# Mutating a nanobody against UPF0102 protein Clole_2293

Target, UPF0102 protein Clole_2293 from Eubacteriales: MSFTPKREGISNKRLLGTQYELLAIAYLEAKHYTILEHSYRCRFGEIDIIAKDDEYIVFVEVKYRKRVDYGYPREAVDYKKRQHILRTAMYYLRTKIGYEVASRFDVIEILETSITHLEAAF

Starting nanobody, numbered sequentially rather than by an antibody scheme: QLQLVESGGGLVQPGGSLRLSCAASGFTFSESFMAWVRQPHGKGLEYIATIIADGSAKYYSDSVKGRFTISRDNAKNTLYLQMNSLKPEDTAMYYCARLTFEGRSTKRYKGQGTQVTVSS

Predicted starting complex, target first:
């Protein structure tokens, strides 16, 4: 095959998602967070970014919106996705941390040049 | 071999403008997350502007927002920083940077830098 066309739907979304995750990481590091993990996966699900903010272990979901959707904030994370994130976070805390520690779940929403950081969003 | 070559720095009066360029080679620039970082003398690196691969999303630090514009020309493998309304506190070495994921961490590749000095 002399030319492989780009797979638009899935491949473009994964490339874009990685770029937005890097942008969120740059934002968090500018706010003096320490990045512990990205794209953490286990059998229960996936967490985009795991970071440390002072005493907190912070589990971060990165979302981005197109300009046409601007008007109302989208719901940060639906119920089913929240349950997967919670289970994945509990597994991380048990297996990688192993002791009681403060934690929270944040959402970073990106719209072009605007970043909205929702601390303790769920 | 990855190369990032910054140019366009110099001495400029407060209120002036400069346009920095970064020529990139040795990697797929059009698929890469890019940034400008700066290091004032005797201080640490500061992210000032970032841009995703297709240019549709950007982040600016509060210190430069509204005065600086990051842009890219993927056909020319070139990253730009337009700096307007320059202030003495903008004096620093400016670096073009590529940020990637390597395993569980991020890695930053930066060039040699170009000096910007804002002084009367």
């Amino acid at each position: 095959m002399s030319f492989t066309p780009k797979r638009e739907g899935i491949s473009n979304k994964r490339l874009l998602g990685t770029q937005y995750e890097l942008l969120a990481i740059a934002y968090l590091e500018a706010k003096h967070y320490t990045i512990l993990e990205h794209s953490y996966r286990c059998r229960f699900g996936e967490i985009d970014i795991i970071a440390k903010d002072d005493e907190y272990i912070v589990f971060v979901e990165v979302k981005y919106r197109k300009r046409v959707d601007y008007g109302y904030p989208r719901e940060a994370v639906d119920y089913k996705k929240r349950q997967h994130i919670l289970r994945t976070a509990m597994y991380y805390l048990r297996t990688k941390i192993g002791y009681e520690v403060a934690s929270r779940f944040d959402v970073i929403e990106i719209l072009e040049t605007s970043i909205t950081h929702l601390e303790a969003a769920f | 071999q990855l190369q990032l070559v910054e140019s366009g720095g110099g001495l400029v009066q407060p209120g002036g403008s400069l346009r920095l360029s970064c020529a990139a080679s040795g990697f797929t620039f059009s698929e890469s997350f890019m940034a400008w970082v700066r290091q004032p003398h005797g201080k640490g690196l500061e992210y000032i502007a970032t841009i995703i691969a297709d240019g549709s999303a950007k982040y600016y630090s509060d210190s430069v927002k509204g005065r600086f514009t990051i842009s890219r020309d993927n056909a020319k493998n070139t990253l730009y920083l337009q700096m307007n309304s320059l202030k003495p506190e903008d004096t620093a070495m400016y670096y073009c940077a590529r940020l990637t994921f390597e395993g569980r961490s991020t890695k930053r590749y930066k060039g040699q830098g170009t000096q910007v000095t804002v002084s009367s």

All structures and outcomes below are computed predictions, and none has been verified by measurement.

## 1. Y59F/T100A

Problem: Could you tell me whether Y59F/T100A improves affinity over the starting nanobody, our first reference?

Solution: Yes, predicted affinity improves. Binder Y59 rests against target L23, Y27 and I115, and F59 keeps these while adding A26 and A30. Dropping the hydroxyl plausibly suits this largely nonpolar patch. Binder A100 grazes target L22, whereas T100 has no steady partner. Neither mutation can be credited alone, and both enter the reference.

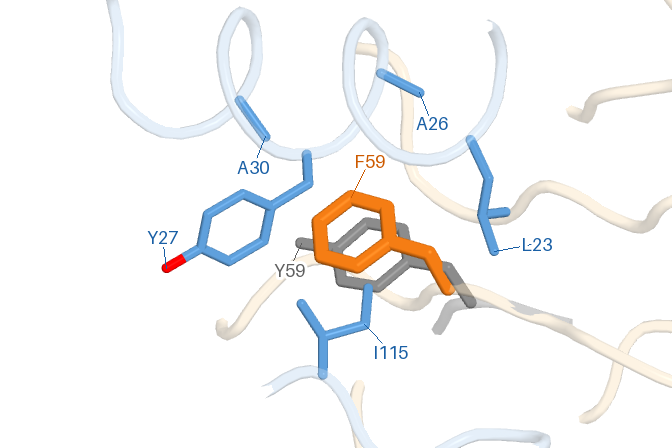
Y59F beside target L23, A26, Y27, A30 and I115, with the old side chain gray, the new one orange and target residues blue. These views use one predicted model apiece and draw its polar contacts as dashes; a bond that most other predictions lack is treated as absent in the text.

## 2. A53L/K58E

Problem: The A53L/K58E mutant and the reference bind about equally. True or false?

Solution: False; the mutant is predicted to bind far worse. In the reference, the backbones of binder A53 and K58 hydrogen-bond to target Q19 and E112, respectively. The mutant cannot be placed reliably on the target, so its contacts cannot reveal which mutation is responsible. Neither is kept.

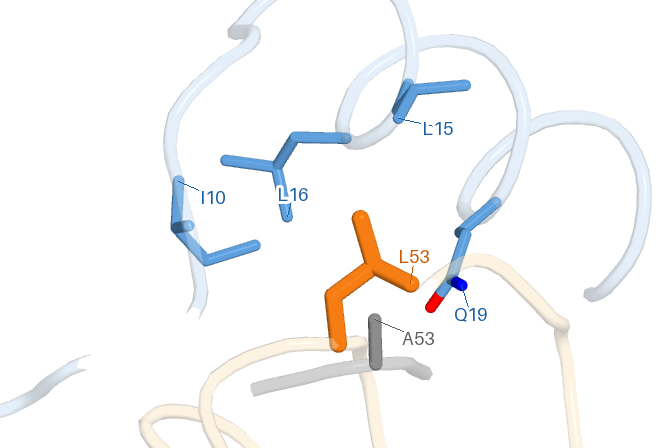
A53L with target I10, L15, L16 and Q19.

## 3. A53Q

Problem: Should A53Q be considered a downgrade from the reference?

Solution: Yes, a large predicted downgrade. This mutation alone leaves the binder without a dependable binding mode. Binder A53 bonds to target Q19 through its backbone, which glutamine also has, so the likely difficulty is fitting a larger side chain where the chains approach closely. Alanine stays.

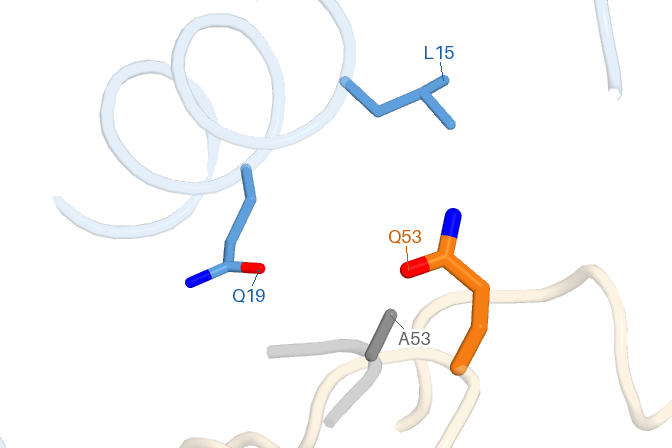
A53Q with target L15 and Q19.

## 4. K58M

Problem: What is the effect of K58M on binding?

Solution: Neutral, as modelled. Like lysine, binder M58 makes a backbone-to-backbone hydrogen bond with target E112 and leans on target T113. The positive charge therefore seems dispensable. With nothing gained, the reference keeps K58.

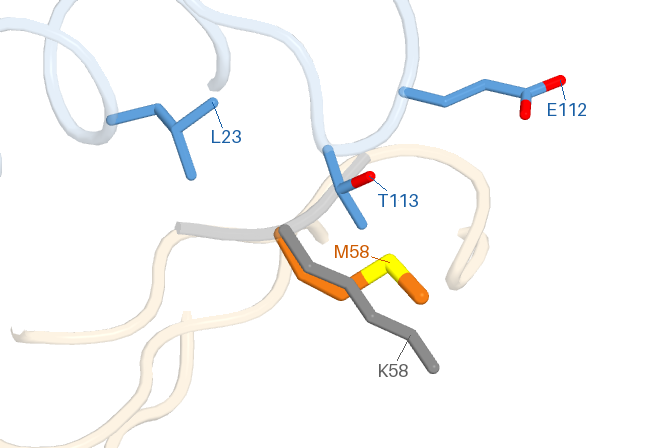
K58M with target L23, E112 and T113.

## 5. F101L/T106I

Problem: Predict the direction in which F101L/T106I shifts affinity.

Solution: Upward; affinity is expected to rise. Binder L101 retains the ring's contacts with target T18, E21, L22 and H38 but gives up I25. Binder T106 only brushes target L22, whereas I106 settles against I25, I35 and H38. Binder Y47 also gains target E29, and binder L99 gains target L22.

The two new aliphatic side chains may cover more nonpolar surface between them, although their separate contributions are unknown. Both join the reference.

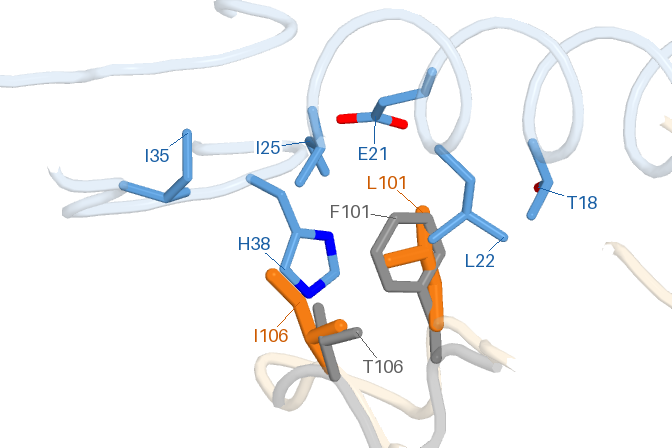
F101L/T106I with target T18, E21, L22, I25, I35 and H38.

## 6. I52V/A100L

Problem: What is the expected binding outcome of I52V/A100L?

Solution: Diminished binding is predicted. Binder I52 spans target Q19, Y20 and L23, but the shorter valine reaches only Q19. Binder L100, like alanine, merely skims target L22. A hydrogen bond appears between binder S56 and target Y20, while binder Y47, A53 and L99 lose packing. Reduced reach at 52 is a plausible cause, though bulk at 100 may contribute. The reference stands.

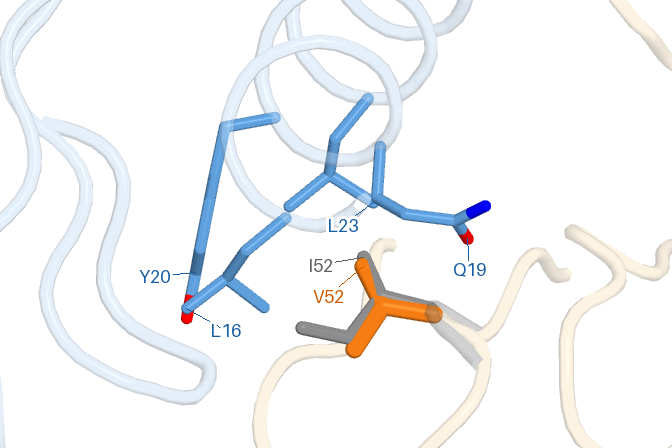
I52V with target L16, Q19, Y20 and L23.

## 7. L99F/R108K

Problem: Would you tell me whether L99F/R108K improves affinity?

Solution: No, predicted affinity drops. Binder F99 fails to hold leucine's contact with target L22. Binder R108 forms a salt bridge with target E29, which K108 hardly reaches. Lysine keeps the charge but may lack the length and geometry for this pairing. Either loss could matter, and both mutations are discarded.

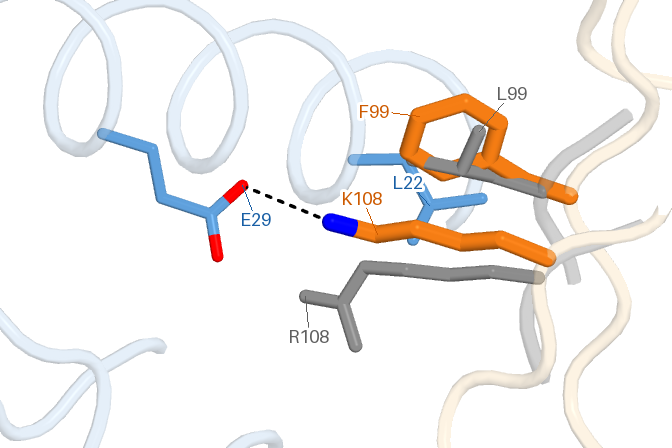
L99F/R108K with target L22 and E29.

## 8. F59I/L101H

Problem: The F59I/L101H mutant binds about as well as the reference. True or false?

Solution: False; its modelled binding is far worse. Binder I59 keeps target L23 and I115 but loses A26, Y27 and A30, suggesting that it cannot cover the patch as a ring does. Binder H101 loses target E21 and gains a hydrogen bond to target H38, while binder G103 loses its backbone bond to that same residue. A new hydrogen bond thus need not be a net gain. The reference is unchanged.

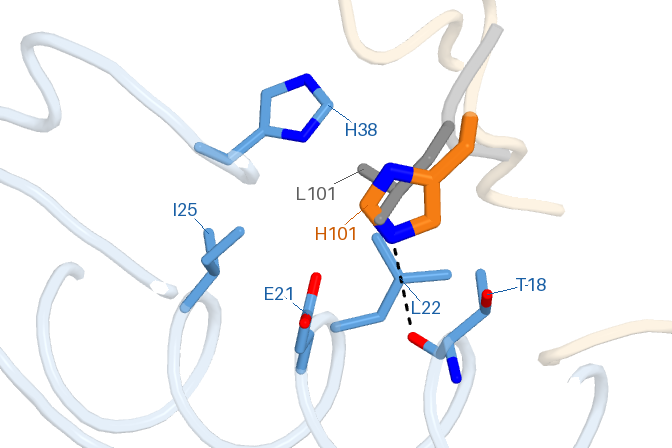
L101H with target T18, E21, L22, I25 and H38.

## 9. F33Q/I52S

Problem: We would like to know whether F33Q/I52S counts as a downgrade.

Solution: Yes, a severe one is predicted. In the reference, binder F33 lies against target L22 and L23, and binder I52 against target Q19, Y20 and L23. The mutant yields no trustworthy bound arrangement. Polar replacements probably make poor partners for these helical leucines, but the two effects cannot be separated. Neither is adopted.

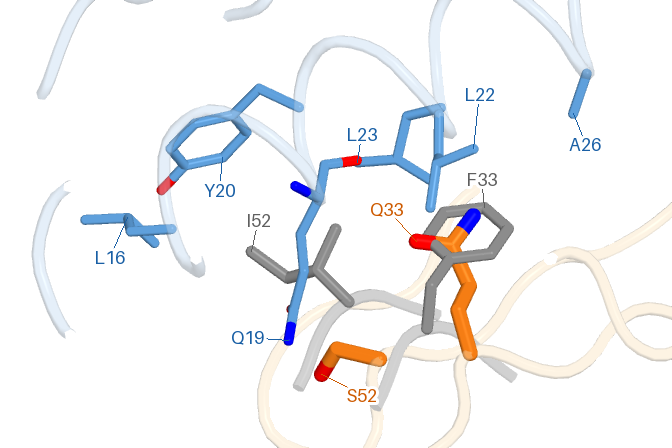
F33Q/I52S with target L16, Q19, Y20, L22, L23 and A26.

## 10. A53N/L101Q

Problem: What does A53N/L101Q do to binding?

Solution: Negative, and strongly so in the prediction. The binder's placement becomes too uncertain to read contacts. Asparagine may crowd the approach to target Q19, consistent with the other enlargements of binder A53. Glutamine at 101 also puts a polar group where leucine meets target T18, E21, L22 and H38. The reference keeps A53 and L101.

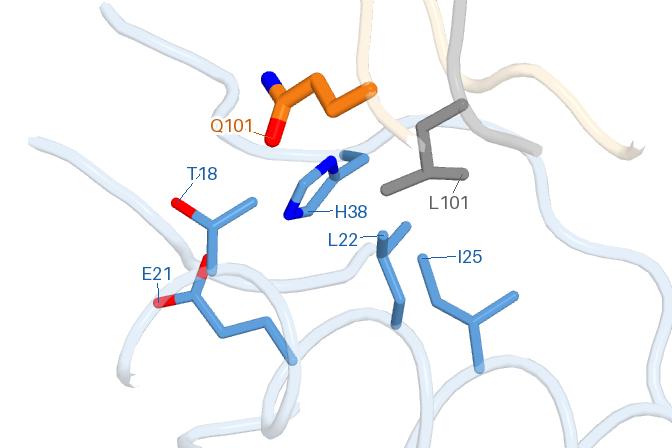
L101Q with target T18, E21, L22, I25 and H38.

## 11. F33I/K58Y

Problem: Which way does F33I/K58Y shift affinity?

Solution: Downward; computed affinity falls. Binder I33 keeps target L22 and L23 and adds Q19. Binder Y58 still meets target T113 but loses the backbone bond to E112. Elsewhere, binder T50 and I106 gain packing while Y47, A53 and L99 lose some. The missing bond or a shifted fit may outweigh the additions, though neither mutation is isolated. Both are dropped.

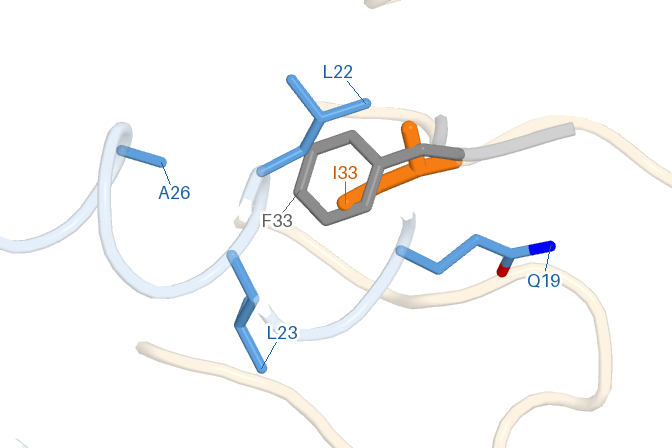
F33I with target Q19, L22, L23 and A26.

## 12. S105D

Problem: What binding outcome should we expect from S105D?

Solution: Improved binding is predicted. Serine and aspartate at binder position 105 both make only glancing contact with target H38. Binder Y47 gains packing against target A30, but the local contacts do not explain the improvement. This mutant becomes the reference.

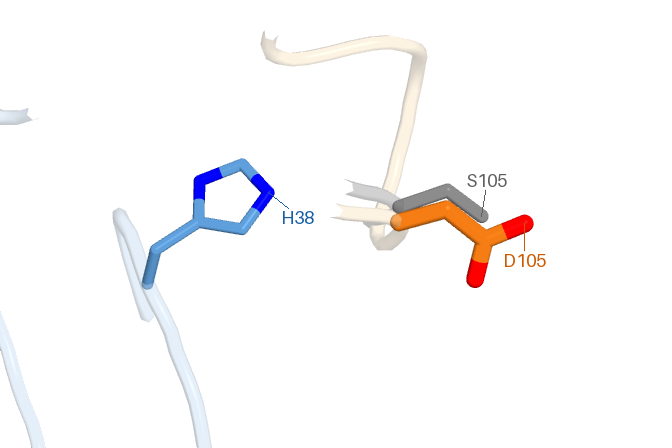
S105D with target H38.

## 13. F59V/L101N

Problem: Could you say whether F59V/L101N improves affinity?

Solution: No, predicted affinity drops sharply. Binder F59 covers target L23, Y27, A30 and I115, of which valine retains only L23. Binder N101 loses target E21 and just brushes T18, L22 and H38. Binder Y47 also loses its hydrogen bond and packing with target E29. Weakening two hydrophobic anchors together probably accounts for the size of the drop. The reference stays.

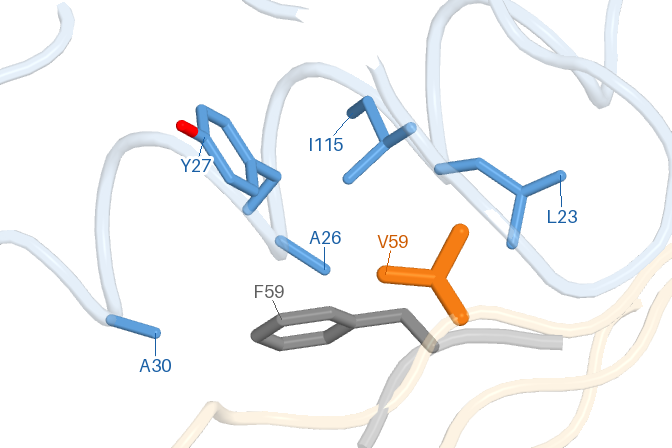
F59V with target L23, A26, Y27, A30 and I115.

## 14. F59L/A100V

Problem: F59L/A100V leaves binding about equal to that of the reference. True or false?

Solution: False; the mutant is predicted to bind worse. Binder L59 holds target L23 and I115 but loses Y27 and A30, while binder V100 remains at the fringe of target L22. As with isoleucine and valine at 59, hydrophobicity without the ring seems insufficient, although V100 may share the blame. Neither mutation is carried forward.

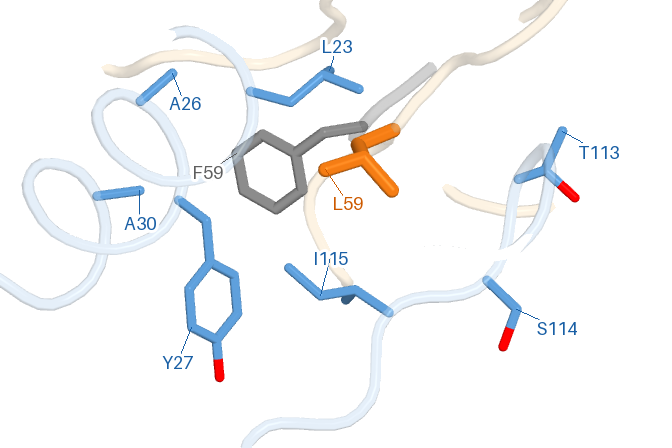
F59L with target residues including L23, Y27, A30 and I115.

## 15. A100I/R104F

Problem: Is A100I/R104F a downgrade from the reference?

Solution: Yes, a predicted downgrade. Binder I100 loses alanine's faint contact with target L22. Binder F104 removes a positive charge near target K96, but it loses the backbone bond to target H38 and only grazes E37 and H38. The bond from binder Y47 to target E29 also disappears. These losses may exceed any relief of repulsion. The reference holds.

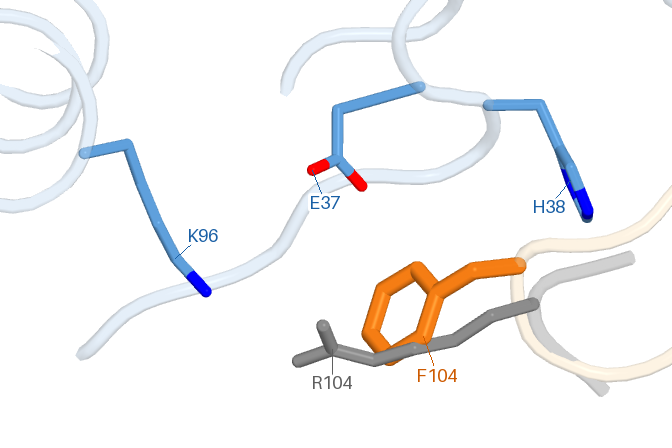
R104F with target E37, H38 and K96.

## 16. A100T/D105S

Problem: How does A100T/D105S affect binding?

Solution: Negatively, by a large predicted margin. Before and after, binder positions 100 and 105 only skim target L22 and H38, respectively, so their direct contacts do not explain it. Elsewhere, target A26 trades binder F33 and Y47 for F59, and Y47 loses its bond to target E29.

Undoing the favorable S105D probably accounts for part of the drop, and its size hints that A100 matters too, perhaps through loop shape. Neither reversion is kept.

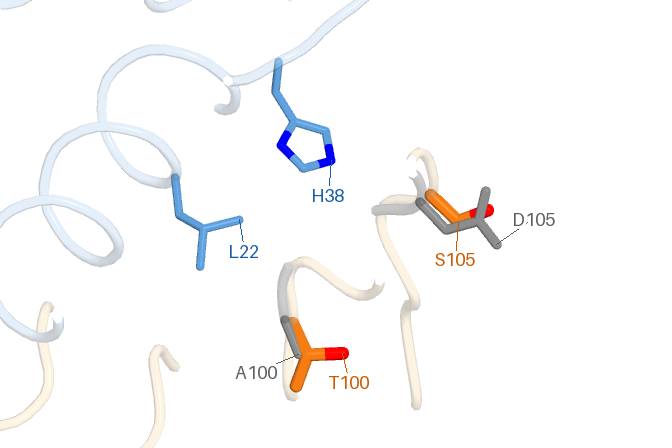
A100T/D105S with target L22 and H38.

## The resulting design

The best design is mutant 12, which carries Y59F/T100A/F101L/S105D/T106I. It has a confidently modelled interface and is predicted to bind far better than the starting nanobody.

Its sequence: QLQLVESGGGLVQPGGSLRLSCAASGFTFSESFMAWVRQPHGKGLEYIATIIADGSAKFYSDSVKGRFTISRDNAKNTLYLQMNSLKPEDTAMYYCARLALEGRDIKRYKGQGTQVTVSS

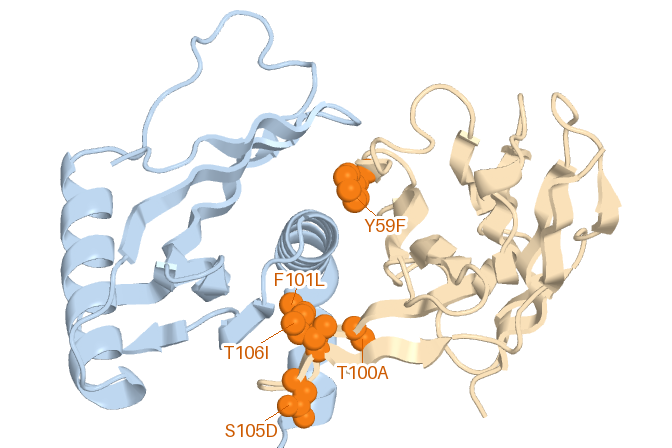
The final complex, with the target pale blue, the binder pale orange and side chains that differ from the start as orange spheres.

## What this target wants from a binder

The predictions favor nonpolar coverage of the target's helical face from T18 to A30. On the binder, that means phenylalanine at 59 to span target L23, Y27, A30 and I115, with F33 and I52 against the helical leucines. Binder L99 and L101 meet target L22, and binder I106 extends the coverage to target I25 and I35.

They also favor small alanines at binder positions 53 and 100, aspartate at 105, and Y47 and R108 as polar partners for target E29. Backbone hydrogen bonds complete the interface, from binder E31 and A53 to target Q19, binder K58 to target E112, and binder G103 and R104 to target H38. Position 58 accepts methionine with its bond intact.

The predictions disfavor enlarging binder residue 53 or 100, shortening 52, removing the ring at 59, placing polar side chains at 33, 52 or 101, and disrupting the backbone bonds or the salt bridge. Of these cautions, only the one at 53 rests on an isolated mutation; the others are inferred from paired changes.